The binder covers a patch of strands and neighboring loops on an MmcQ/YjbR family DNA-binding protein from Listeria, a surface where aromatic and aliphatic side chains mix with lysines and histidines. All structures and outcomes described here are model predictions, and none comes from an experiment.

Target sequence: MNYEQTLQEKVALCLTLQGAKETFPFDNKMHALTIGGKIFALIHMYHGDLFVSVKCQPEKIDQLRDEYQSIIPGYHLNKKHWITLVINEKYDVEPKIEMALIQNSYQLIFDKLPKKAQYTVKFSTND

Starting design, a 63-residue minibinder: QEYEYSYLLEIMEEFAAEGMPPSQIRKIYDKLKQMLDGDLSEKFKKEFKKFMEEYKKRIKALQ

At the start, the binder's first two helices gather around target F26, and helix 2 continues toward target I39 and W82. The loops before helix 1 and after helix 2 meet the target loop running from Y75 to H81. Each step is compared with the working design, the best one so far.

Step 1, L36→M in helix 2, is predicted to be harmful. Leucine rests against target I39, L77 and W82, and methionine adds target L42. Nearby, however, binder D39 trades hydrogen bonds to target N78 and H81 for a salt bridge with target K55, and binder D37 stops packing against target K38. The longer side chain may unsettle the adjoining binder loop, and leucine stays.

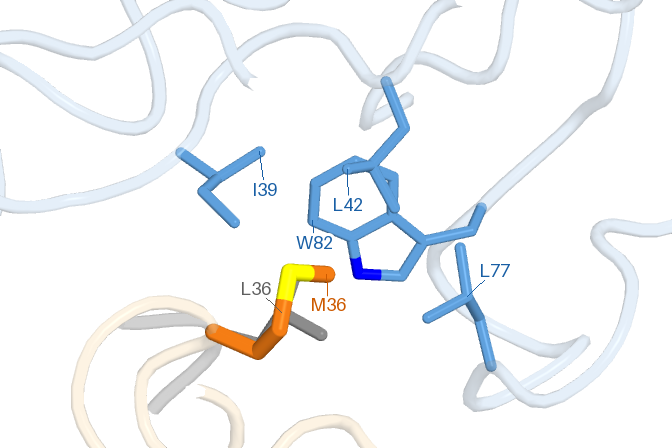
L36→M beside target I39, L42, L77 and W82, with the old side chain in gray, the new one in orange and target residues in blue. Throughout, dashed lines are the polar contacts of just the one model drawn; a bond that most other predictions lack is treated as absent in the text.

In step 2, E10→A in helix 1 is predicted to be harmless. The glutamate only grazes target Y46 and alanine makes no lasting contact, so there seems little to lose. With no gain either, the mutation is not kept.

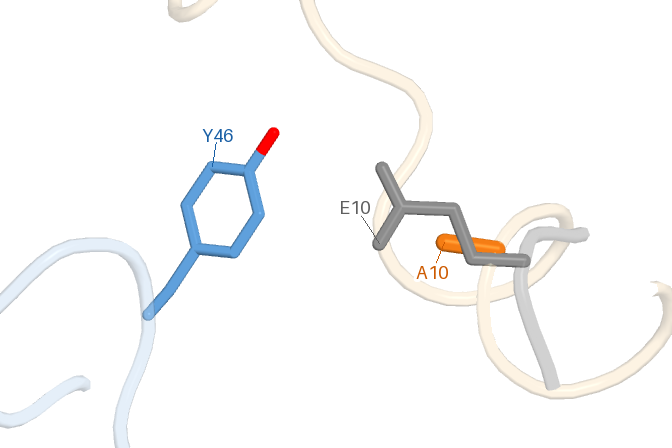
E10→A shown with target Y46.

Step 3 makes D39→R in the loop after helix 2, which is predicted to be severely damaging. Aspartate hydrogen-bonds to target N78, H81 and W82. The arginine variant cannot be placed reliably on the target, so its contacts are unknown, but a long, positive side chain plausibly suits neither these hydrogen-bond donors nor the nearby target K55. It is discarded.

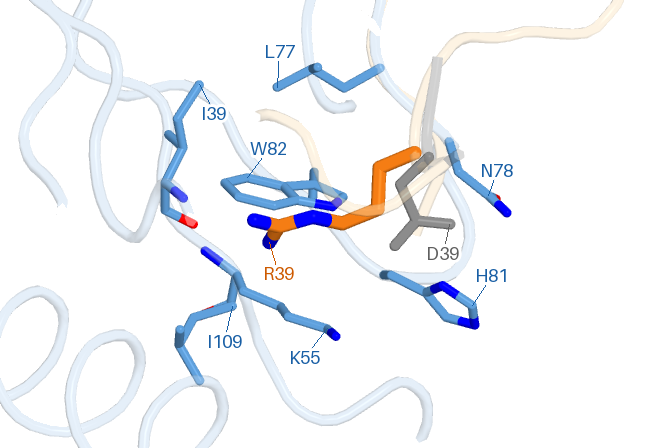
D39→R laid onto the earlier design's pose, among target I39, K55, L77, N78, H81, W82 and I109.

For step 4, M35→W in helix 2, the predicted effect is harmful. Both residues lie against target I39 and hydrogen-bond to it backbone to backbone, and tryptophan also reaches target T23, P25 and G37. Helix 1 gains contact with target K29, but binder L32 loses its packing against target P25, as does binder D39 against target H81. The bulky ring may win its extra surface at its neighbors' expense, and methionine remains.

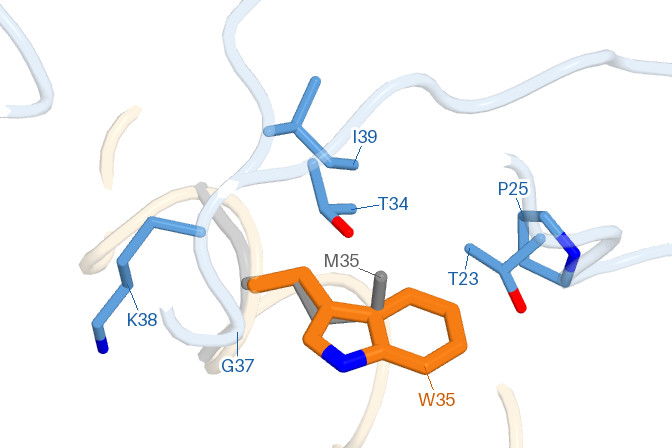
M35→W with target T23, P25, T34, G37, K38 and I39.

Q34→Y in helix 2, step 5, is predicted to be neutral. A backbone hydrogen bond with target K38 persists, and the ring now leans on that lysine. Binder Y5 also settles against target F51, Y75 and H76. The added contacts bring no evident benefit, and the working design is unchanged.

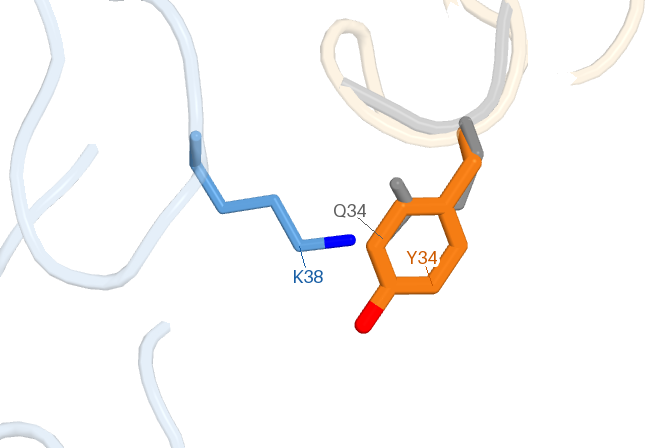
Q34→Y next to target K38.

Step 6, D39→E in the loop after helix 2, is predicted to be helpful. Glutamate keeps the backbone pairing with target N78, the hydrogen bonds to target H81 and W82, and the packing against these residues, while giving up aspartate's additional hydrogen bond to N78. The contacts do not explain the gain, though the longer acid may reach its partners with less strain. E39 enters the working design.

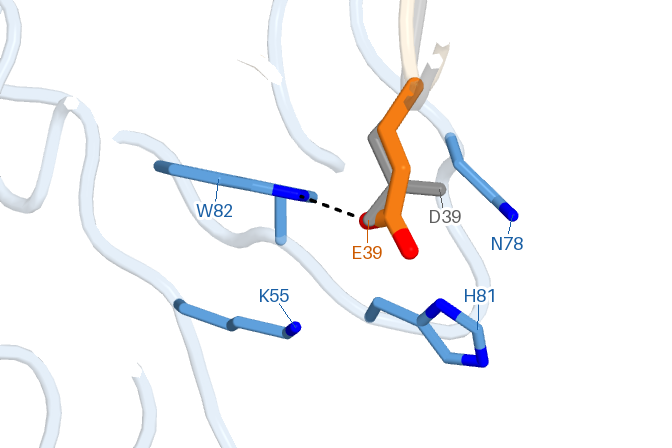
D39→E amid target K55, N78, H81 and W82.

In step 7, L36→V in helix 2 is predicted to be tolerated, without improving the design. Valine still meets target I39, L77 and W82 but falls short of target L42, which leucine now reaches. Binder E39 gains a salt bridge with target K55, while binder L32 slips off target P25. Set beside step 1, this suggests that the site accepts a branched side chain more readily than a long, flexible one. Leucine is retained.

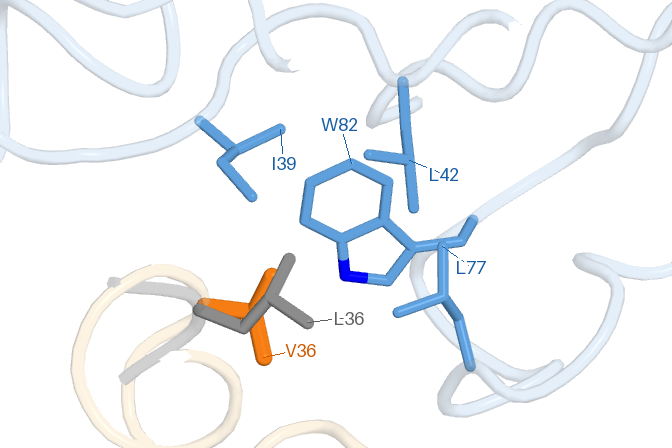
L36→V against target I39, L42, L77 and W82.

Step 8 introduces L32→F in helix 2 and is predicted to be advantageous. Leucine contacts only target P25 and F26, whereas phenylalanine extends to target M30, I39 and L42 as well. The ring appears to fill a hydrophobic hollow between the target's loop and strands. Binder Y7 also gains a hydrogen bond to the backbone of target K29, and binder E39 a salt bridge with target K55. F32 is carried forward.

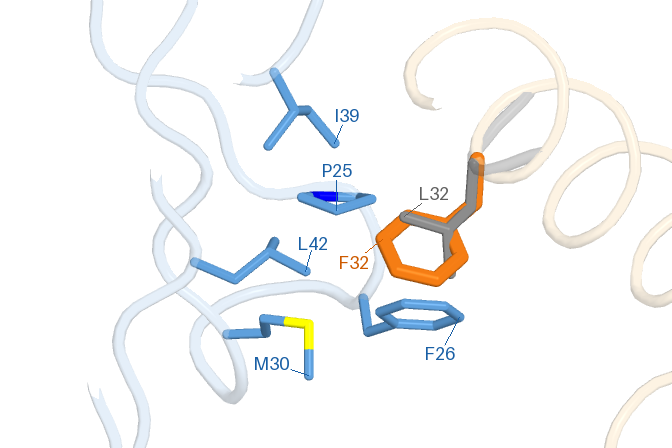
L32→F with target P25, F26, M30, I39 and L42.

F15→L in helix 1, step 9, is predicted to be harmless. Phenylalanine lies against target F26, while leucine merely brushes target D27. The lost contact may be dispensable because binder L8, I11, M12, I28 and F32 also surround target F26. The working design keeps F15.

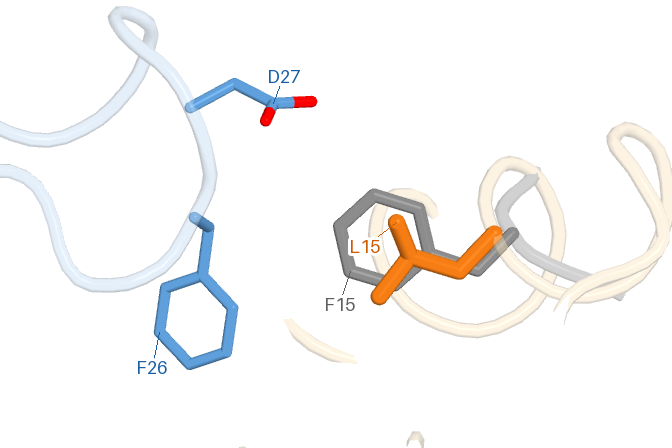
F15→L near target F26 and D27.

Step 10, Q1→L at the binder's N terminus, is predicted to make no real difference. Glutamine only skims target I72, and leucine finds no stable partner, so its hydrophobic surface apparently goes unused. It is not adopted.

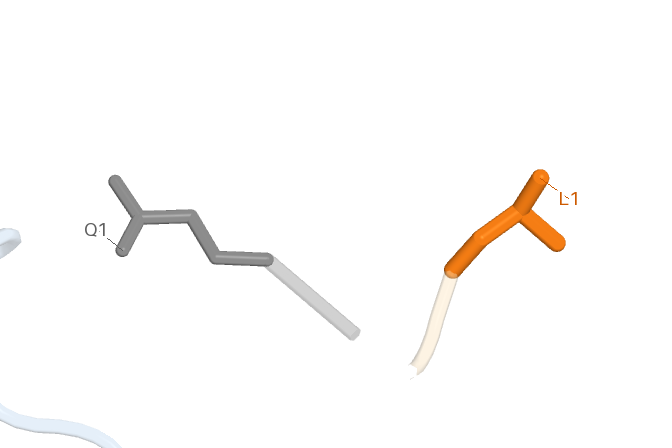
Q1→L with the old binder laid onto the new pose and no target residue close enough to draw.

In step 11, L40→Q in the loop after helix 2 is predicted to be damaging. Either side chain makes only glancing contact with target H76, L77 and N78, so the local contacts do not explain it. Farther away, binder Y7 loses a backbone hydrogen bond with target Y75, and binder E10 gains a hydrogen bond to target Y46. Leucine, which stays, may support the binder's own fold.

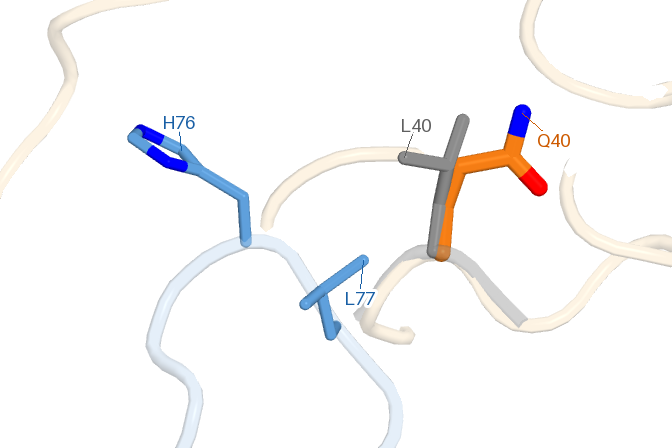
L40→Q beside target H76 and L77.

Step 12 is I11→V in helix 1, predicted to be tolerated with no net change. Valine holds on to target F26 but loses isoleucine's contact with target K29. The salt bridge from binder E14 and the hydrogen bond from binder Y7 to that lysine also disappear, suggesting that it contributes little. Isoleucine remains.

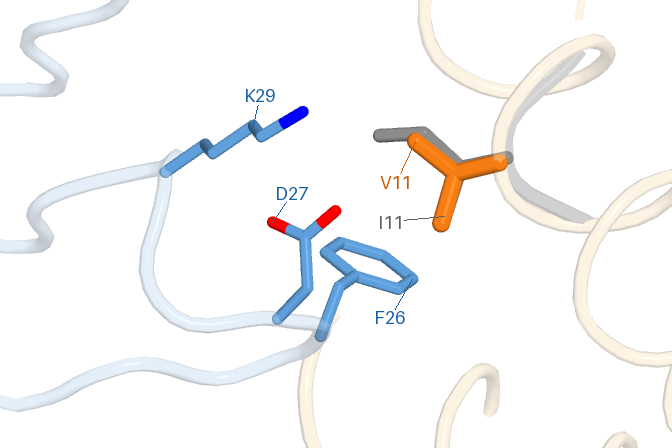
I11→V with target F26, D27 and K29.

With Y5→D in the loop before helix 1, step 13 is predicted to be helpful. Tyrosine engages target Y46 and Y75 through backbone hydrogen bonds. Aspartate instead sits against target H76, hydrogen-bonds to its backbone and forms a salt bridge with target K79. Binder E4 and S6 gain backbone hydrogen bonds with target Y75, and S6 also bonds to target Y46, although binder Y7 loses its bond to target K29. The small acid seems both to match the local charge and to seat the whole segment better. D5 joins the working design.

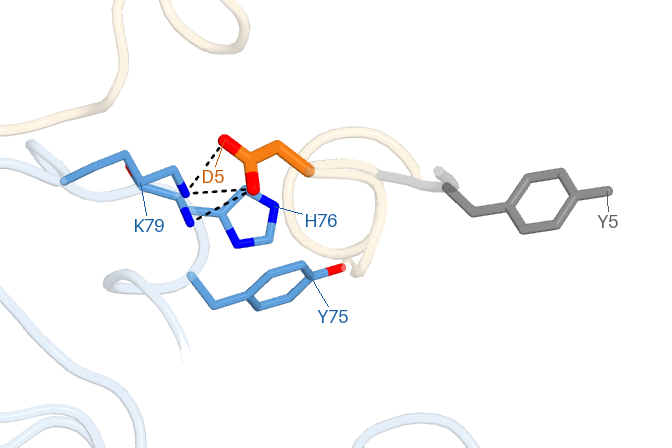
Y5→D near target Y75, H76 and K79, with the old binder laid onto the new pose.

Step 14, Y7→P at the beginning of helix 1, is predicted to be harmful. Proline still touches target H44, Y46 and Y75, and packs against target H76 in place of M30, but tyrosine's backbone hydrogen bonds with target Y75 and H76 are gone. Binder D5 also loses its hold on target H76 and K79. Proline has no amide hydrogen to donate, which probably forces the segment to rearrange, and new backbone bonds from binder Y3 and D5 to target Y75 do not appear to compensate. Tyrosine stays.

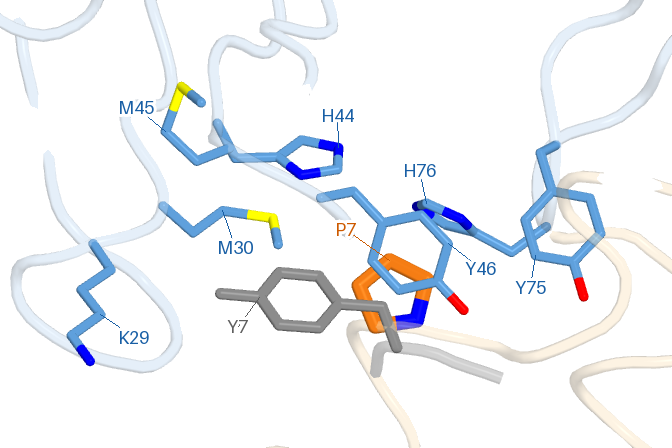
Y7→P among target K29, M30, H44, M45, Y46, Y75 and H76.

In step 15, F32→L in helix 2 is predicted to be highly damaging. Leucine keeps target P25 and F26 but no longer reaches target M30, I39 or L42, and binder I11 and E14 lose touch with target K29. This reversal of step 8 supports the idea that the ring anchors the interface, and F32 is retained.

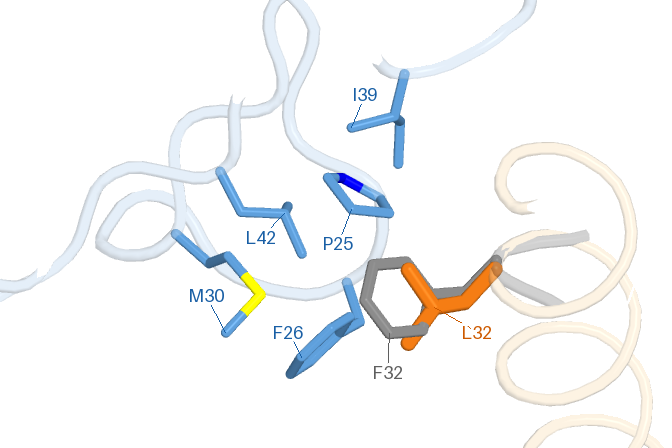
F32→L beside target P25, F26, M30, I39 and L42.

Q1→H at the N terminus, step 16, is predicted to be neutral. Like glutamine, histidine hardly meets target I72, which fits a position at the fringe of the interface. The mutation is dropped.

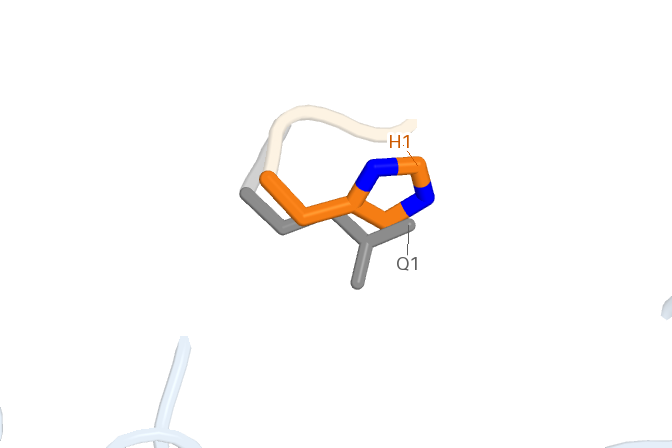
Q1→H, with no target residue near enough to be shown.

The best design overall carries Y5→D + L32→F + D39→E. It is predicted to be far better than the start, and its interface is modelled with confidence.

Final design: QEYEDSYLLEIMEEFAAEGMPPSQIRKIYDKFKQMLDGELSEKFKKEFKKFMEEYKKRIKALQ

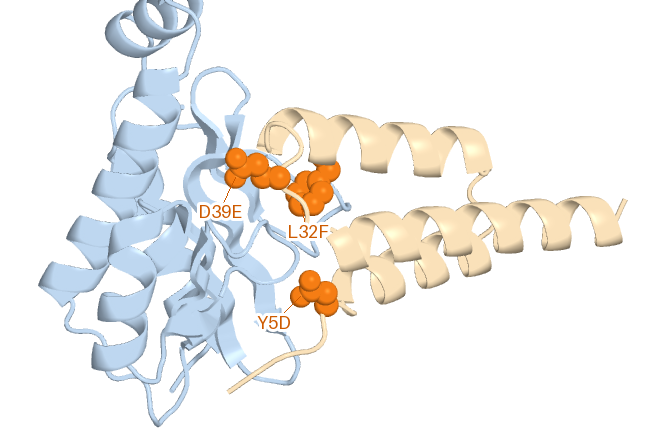
The whole final complex, with the target in pale blue, the binder in pale orange and the side chains that differ from the start as orange spheres.

The predictions favor a hydrophobic center flanked by acidic loops. At the center, binder position 32 does better with phenylalanine than leucine, spanning target P25, F26, M30, I39 and L42. Position 36 suits a branched aliphatic residue against target I39, L77 and W82. On the flanks, the preferred residues are aspartate at binder position 5, facing target H76 and K79, and glutamate at 39, facing target K55, H81 and W82. Position 7 appears to need a backbone free to hydrogen-bond with target Y75 and H76, as tyrosine allows.

In the binder, the predictions argue against arginine at 39, proline at 7, tryptophan at 35, methionine at 36 and glutamine in place of leucine at 40. Positions 1, 10, 11, 15 and 34 accept the substitutions tried but gain nothing from them. Added contact alone is a poor guide on this surface: a larger side chain seems to help when it fills available space and leaves its neighbors' interactions intact.